# Editing a minibinder against a DUF427 domain-containing protein

The target is a DUF427 domain-containing protein from Alphaproteobacteria.

Target sequence: MPTSDADDSGFPKLEGALRSPSNPNHLMVVRPVKRTIRVHVGGILIAQTQKALRVMEMGKSLYDPAIYVPATDVLATLDPVDKSTHCPLKGDASYVTFNGEEIGWTYDRPLEVSSQLAGHFAFWPDKIRITEGD

Starting minibinder: QEADDDRPRRLSKDDRQARFLSKYEMLTEAELARLIDRFRALRYLYNRFSGEFTEENRDLIRRALASLRKLLESSGSRSFFRRI

Every structure and binding outcome here was computed, and none was measured.

## K13V

The starting design served as the parent sequence. Its K13, in helix 1, had no steady contact with the target. The valine mutant came out behind in the prediction and could not be placed reliably on the target, a result the contacts did not explain.

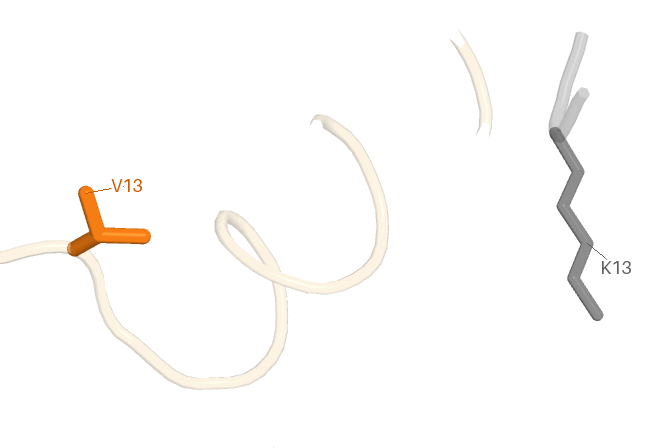
K13V overlaid on the parent's pose, with the old side chain gray and the new one orange; target residues, blue in these close-ups, are too distant to appear. Throughout, dashed lines are the polar contacts of just the one model drawn; the text goes by what most predictions agree on, which may be fewer bonds.

## L45Y, E52R and L60E

In helix 2, L45 packed against target V29 and M56, while E52 grazed target R19. L60, in helix 3, rested on target L62. This mutant fell far behind in the prediction, and its placement was uncertain. Trading two leucines for a bulky ring and a charge may have spoiled their hydrophobic contacts.

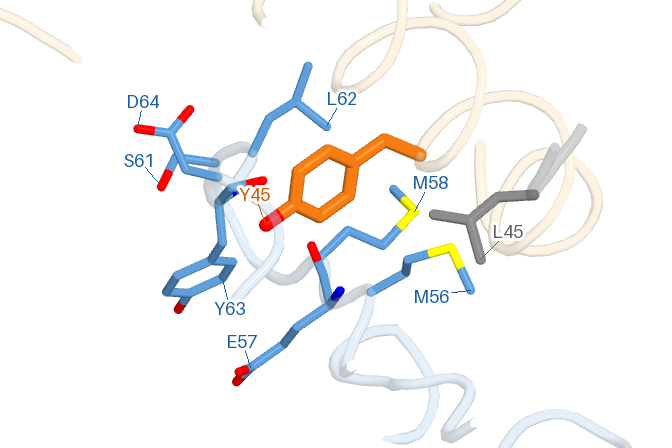
L45Y overlaid on the parent's pose, near target M56, M58 and L62.

## A41Y

A41, in helix 2, sat against target M56 and P65. The prediction put the tyrosine mutant behind the parent sequence, with no dependable pose. A space that suited a methyl group probably had little room for a ring.

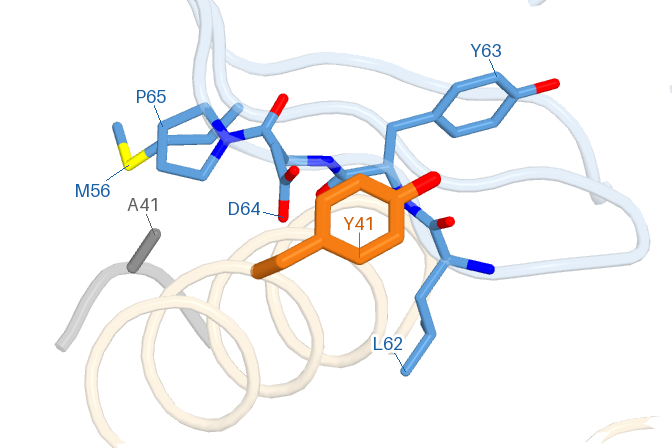
A41Y overlaid on the parent's pose, near target M56 and P65.

## D37V, L45Y and T54Y

D37 in helix 2 brushed target P65, loop residue T54 brushed target N25, and L45 lay on target V29 and M56. Together the edits came out far behind in the prediction. No clear binding arrangement emerged. Tyrosine at 45 was again a suspect, though it was never tested alone.

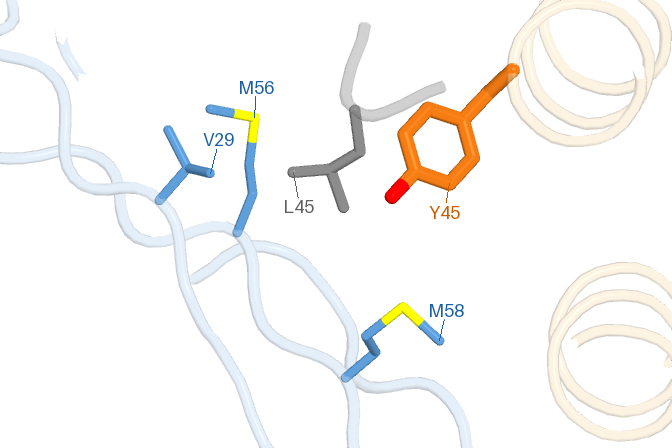
L45Y overlaid on the parent's pose, beside target V29, M56 and M58.

## E52S, N57D and S75A

E52 made only glancing contact with target R19, as did N57 with target N25 and G59. S75, further along helix 3 from N57, had no lasting contact. The mutant landed far behind in the prediction and lacked a trustworthy pose. Such light contacts gave little explanation for so large a drop.

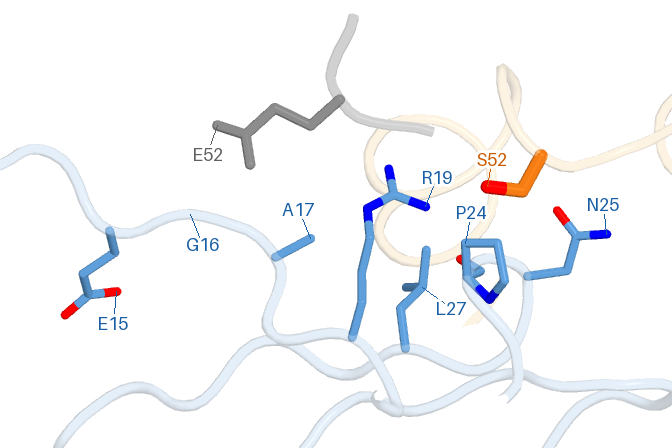
E52S overlaid on the parent's pose, near target G16, A17 and R19.

## A18E

A18, in helix 1, did not steadily touch the target. With glutamate there, the design came out far behind in the prediction. Its position on the target was unresolved, and no lost contact accounted for the result.

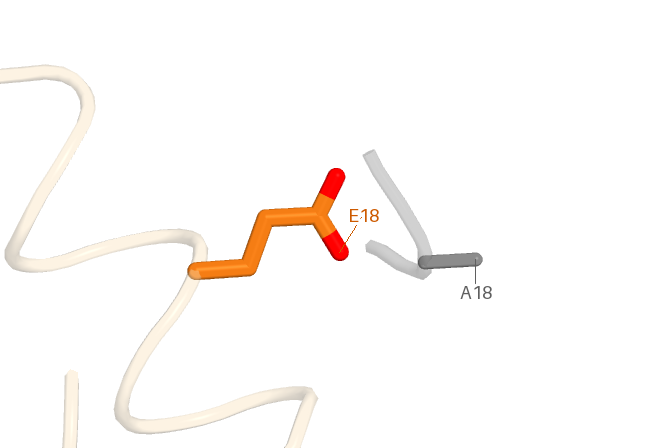
A18E overlaid on the parent's pose, with no target residue near enough to draw.

## M26T, A41E and F49M

Loop residue M26 had no regular target partner. A41 met target M56 and P65, and F49, in helix 2, leaned on target V29. In the prediction this combination came out behind, without a settled pose. A longer, charged side chain at 41 could have fitted poorly against nonpolar neighbours, but the effects could not be separated.

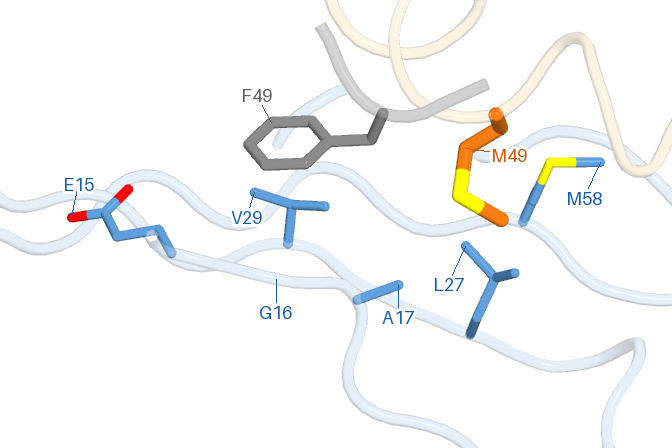
F49M overlaid on the parent's pose, near target G16, L27 and V29.

## L21A

L21 lay in a loop and made no consistent target contact. Shortening it to alanine left the design behind in the prediction. The pose was doubtful, and the interface offered no reason why.

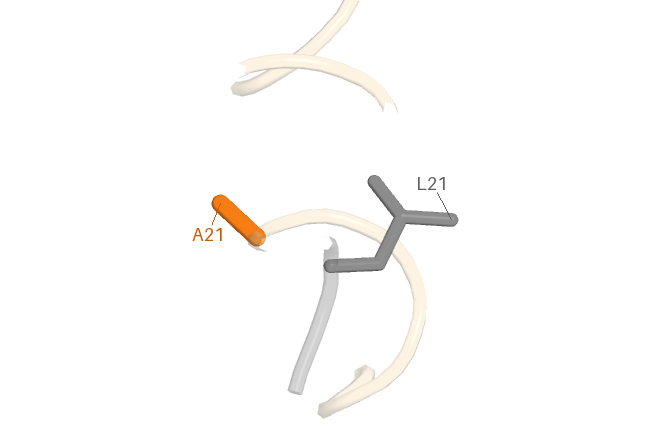
L21A overlaid on the parent's pose, with no target residue in range.

## Y44N, F49A and N57M

Y44, in helix 2, packed against target V29, R31 and M56 and hydrogen-bonded to that arginine. F49 also covered target V29, while N57 skimmed target N25 and G59. The mutant came out far behind in the prediction, with no reliable placement. Removing both aromatic rings probably stripped away much of the packing around target V29.

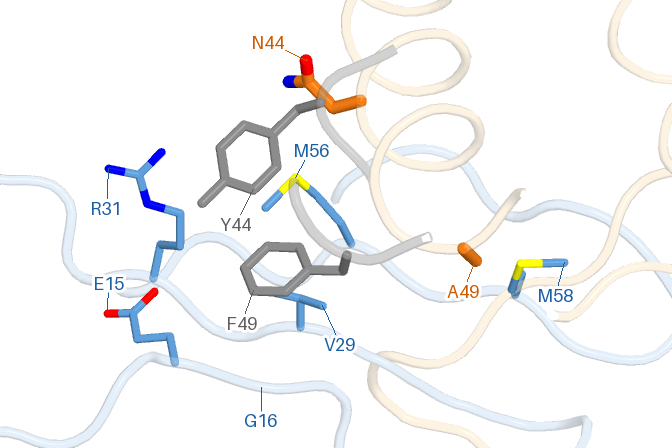
Y44N and F49A overlaid on the parent's pose, near target V29, R31 and M56.

## A41M

This edit put a flexible, nonpolar side chain where A41 touched target M56 and P65. It came out behind in the prediction and gave no convincing pose. Tyrosine, methionine and, alongside other edits, glutamate had now all fared poorly here, suggesting that size was the shared problem.

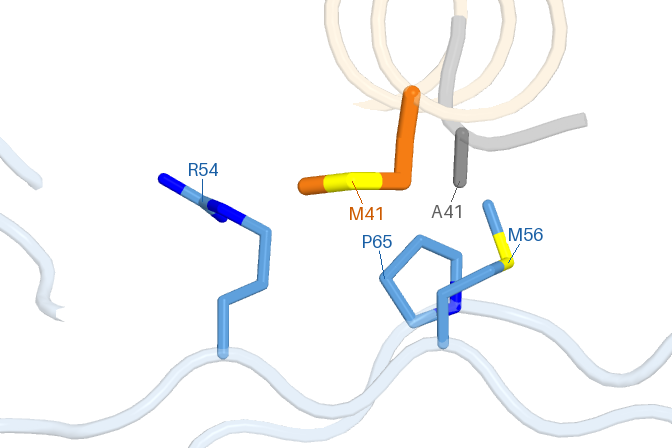
A41M beside target R54, M56 and P65.

## L45M, F53M and I61V

L45 contacted target V29 and M56, loop residue F53 rested on target L27, and I61 in helix 3 met target M58. The prediction placed the mutant behind the parent sequence and left its pose in doubt. All the replacements were hydrophobic, so side-chain shape may have mattered as well.

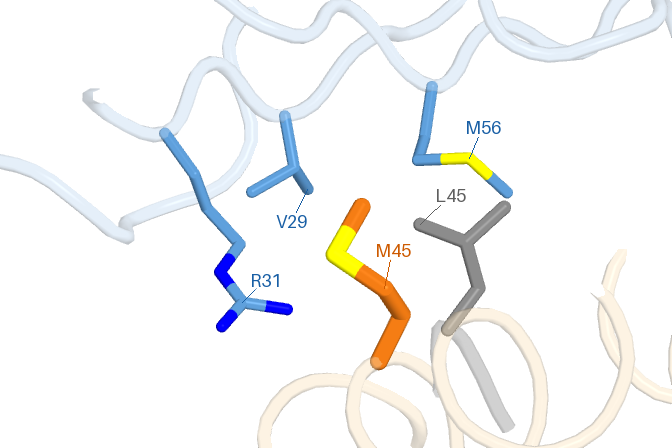
L45M beside target V29, R31 and M56.

## R38K, L45F and F49K

R38, in helix 2, formed a salt bridge with target D64. L45 and F49 shared target V29, and L45 also reached target M56. The mutant came out behind in the prediction, with no well-defined pose. Lysine kept the charge at 38, but a charge at 49 and a rigid ring at 45 may have suited the nonpolar patch poorly.

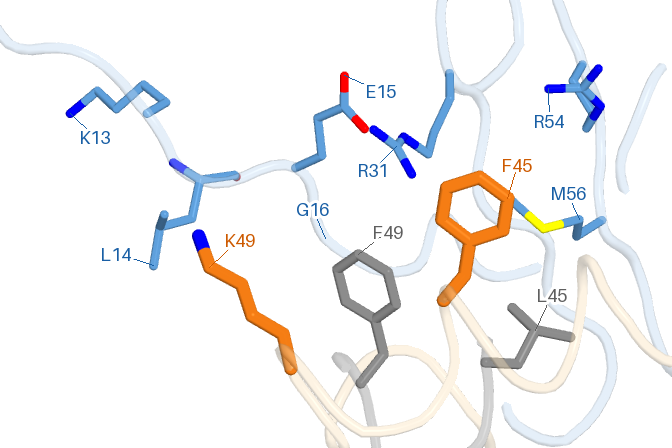
L45F and F49K overlaid on the parent's pose, near target L14, R31 and M56.

## L60N

L60 packed against target L62. Asparagine left the design behind in the prediction, and the binder could not be located with confidence. A polar amide was probably a poor substitute in this leucine-to-leucine contact, as glutamate may have been earlier.

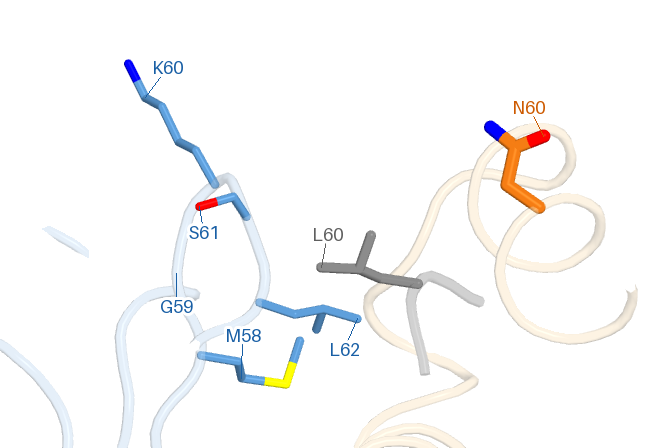
L60N overlaid on the parent's pose, near target M58, S61 and L62.

## A18E, F20R and L42W

The parent sequence was still the starting design. Neither A18 nor loop residue F20 steadily touched the target, whereas L42 in helix 2 lay against target L62. This mutant came out ahead in the prediction and became the parent sequence.

W42 spread over target L62, Y63 and P65 and hydrogen-bonded to the backbone of target Y63, while E18 and R20 remained without steady partners. The pose shifted: binder D6 gained hydrogen bonds to target H26 and Y63, and binder L60 and I61 lost their packing on target L62 and M58.

Tryptophan offers both a broad nonpolar face and a ring NH that can donate a hydrogen bond, making it a plausible contributor. No mutant isolated it, however. A18E, so costly alone, was carried forward in this new setting.

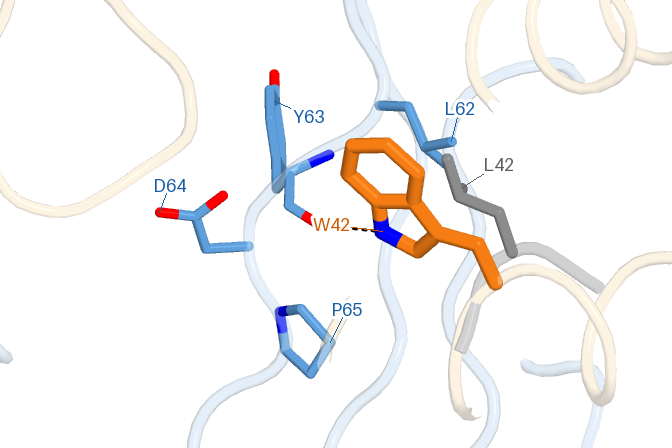
L42W beside target L62, Y63, D64 and P65.

## F49M

In the new parent sequence, F49 still packed against target V29. Methionine brought the design out far ahead in the prediction, and the edit was kept.

M49 retained target V29 and also reached target L14 and G16. Binder R38 gained packing on target L62, Y63 and D64, although R38 and W42 both let go of target P65, and Y44 lost target M56. A flexible chain could probably follow the target's loop more closely than a rigid ring. The same edit had appeared in a mutant that fell behind, where A41E, M26T or the different parent sequence may have masked its value.

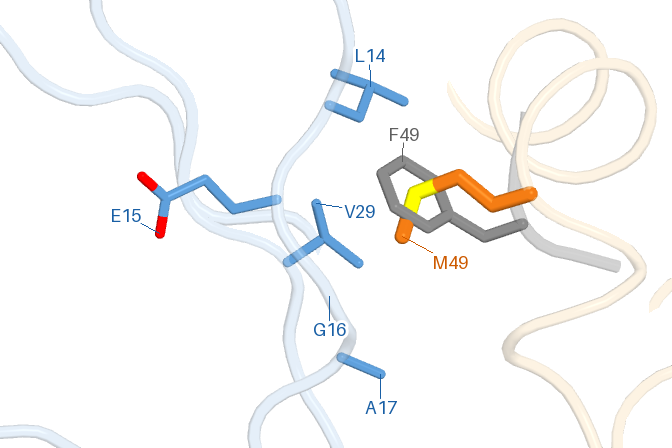
F49M beside target L14, G16, A17 and V29.

## E2S, R7V and E52R

In the binder's opening loop, E2 grazed target K60 and R7 packed against target Y63. E52 now lay on target G16, hydrogen-bonded to the backbone of target A17, and used its own backbone to bond with target R19. The mutant came out behind in the prediction, so the parent sequence stood.

S2 and V7 had no steady contacts, and R52 rested on target E15 instead. The pose moved, giving binder K13 a salt bridge to target E57 but pulling M49 off target L14 and G16 and Y44 off target R31. The new contacts apparently did not make up for those lost.

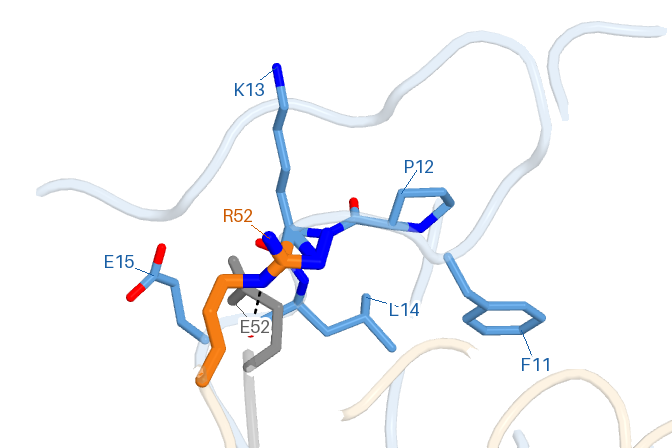
E52R near target F11, L14 and E15, with the old binder overlaid on the new pose.

## L45V, E52M and I61F

L45 covered target V29 and M56, E52 held the target's G16, A17 and R19, and I61 was again touching target M58. The prediction put this mutant far behind, and its edits were dropped.

V45 reached only target M56. M52 kept the contacts with target G16 and R19 but lost the hydrogen bond to target A17. F61 moved onto target L62, which binder L60 no longer touched, and binder N57 lost its hydrogen bond to target N25. Valine was probably too short to span the patch, and methionine lacked glutamate's carboxylate, though neither edit could be blamed alone.

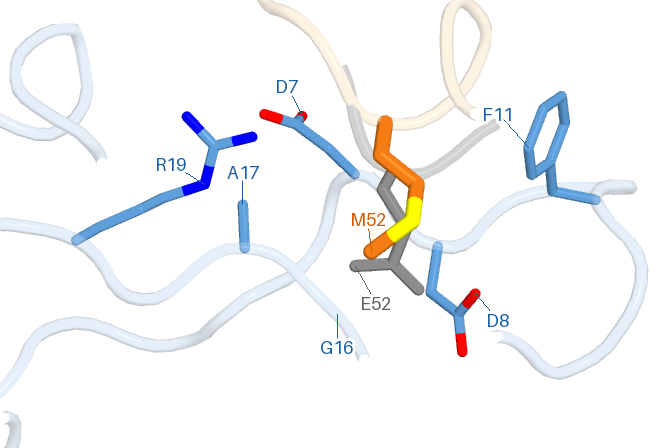
E52M near target G16, A17 and R19.

## The resulting design

The best design carried A18E, F20R, L42W and F49M. It came out far ahead of the start in the prediction, with a confidently modelled interface.

Its sequence: QEADDDRPRRLSKDDRQERRLSKYEMLTEAELARLIDRFRAWRYLYNRMSGEFTEENRDLIRRALASLRKLLESSGSRSFFRRI

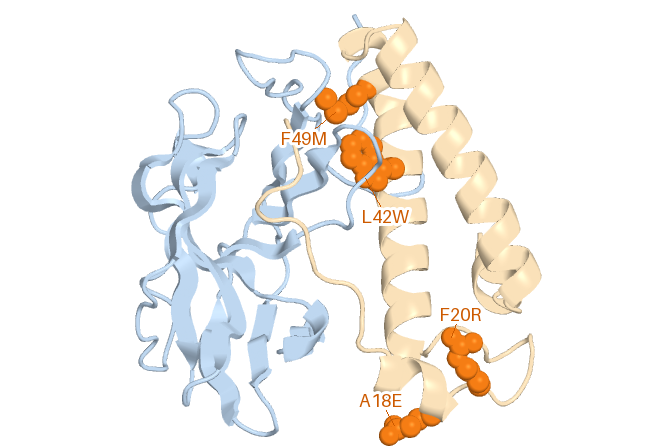
The whole final complex, with the target pale blue, the binder pale orange and the side chains that differ from the start as orange spheres.

## What this target wants from a binder

The predictions favored a hydrophobic face on helix 2, laid across target V29, M56, M58 and L62. That meant a small alanine at binder position 41, tryptophan at 42 to pack and bond to the target's Y63 backbone, tyrosine at 44 against target L14 and R31, and leucine at 45 spanning target V29 and M56. Flexible methionine at 49 was the only improvement traced to a single edit. Binder F53, L60 and I61 extended the nonpolar surface over target L27, M58 and L62.

Around that core, the favored design paired R38 with target D64, E52 with the target's A17 backbone, and N57 with target R19 and N25.

The predictions argued against larger side chains at 41 and polar ones at 60. Replacing L45 or E52, or putting alanine or lysine at 49, also looked unfavorable, though these were tested only in combinations. Even edits away from the interface could lower predicted binding, and an edit's value could depend on the sequence around it.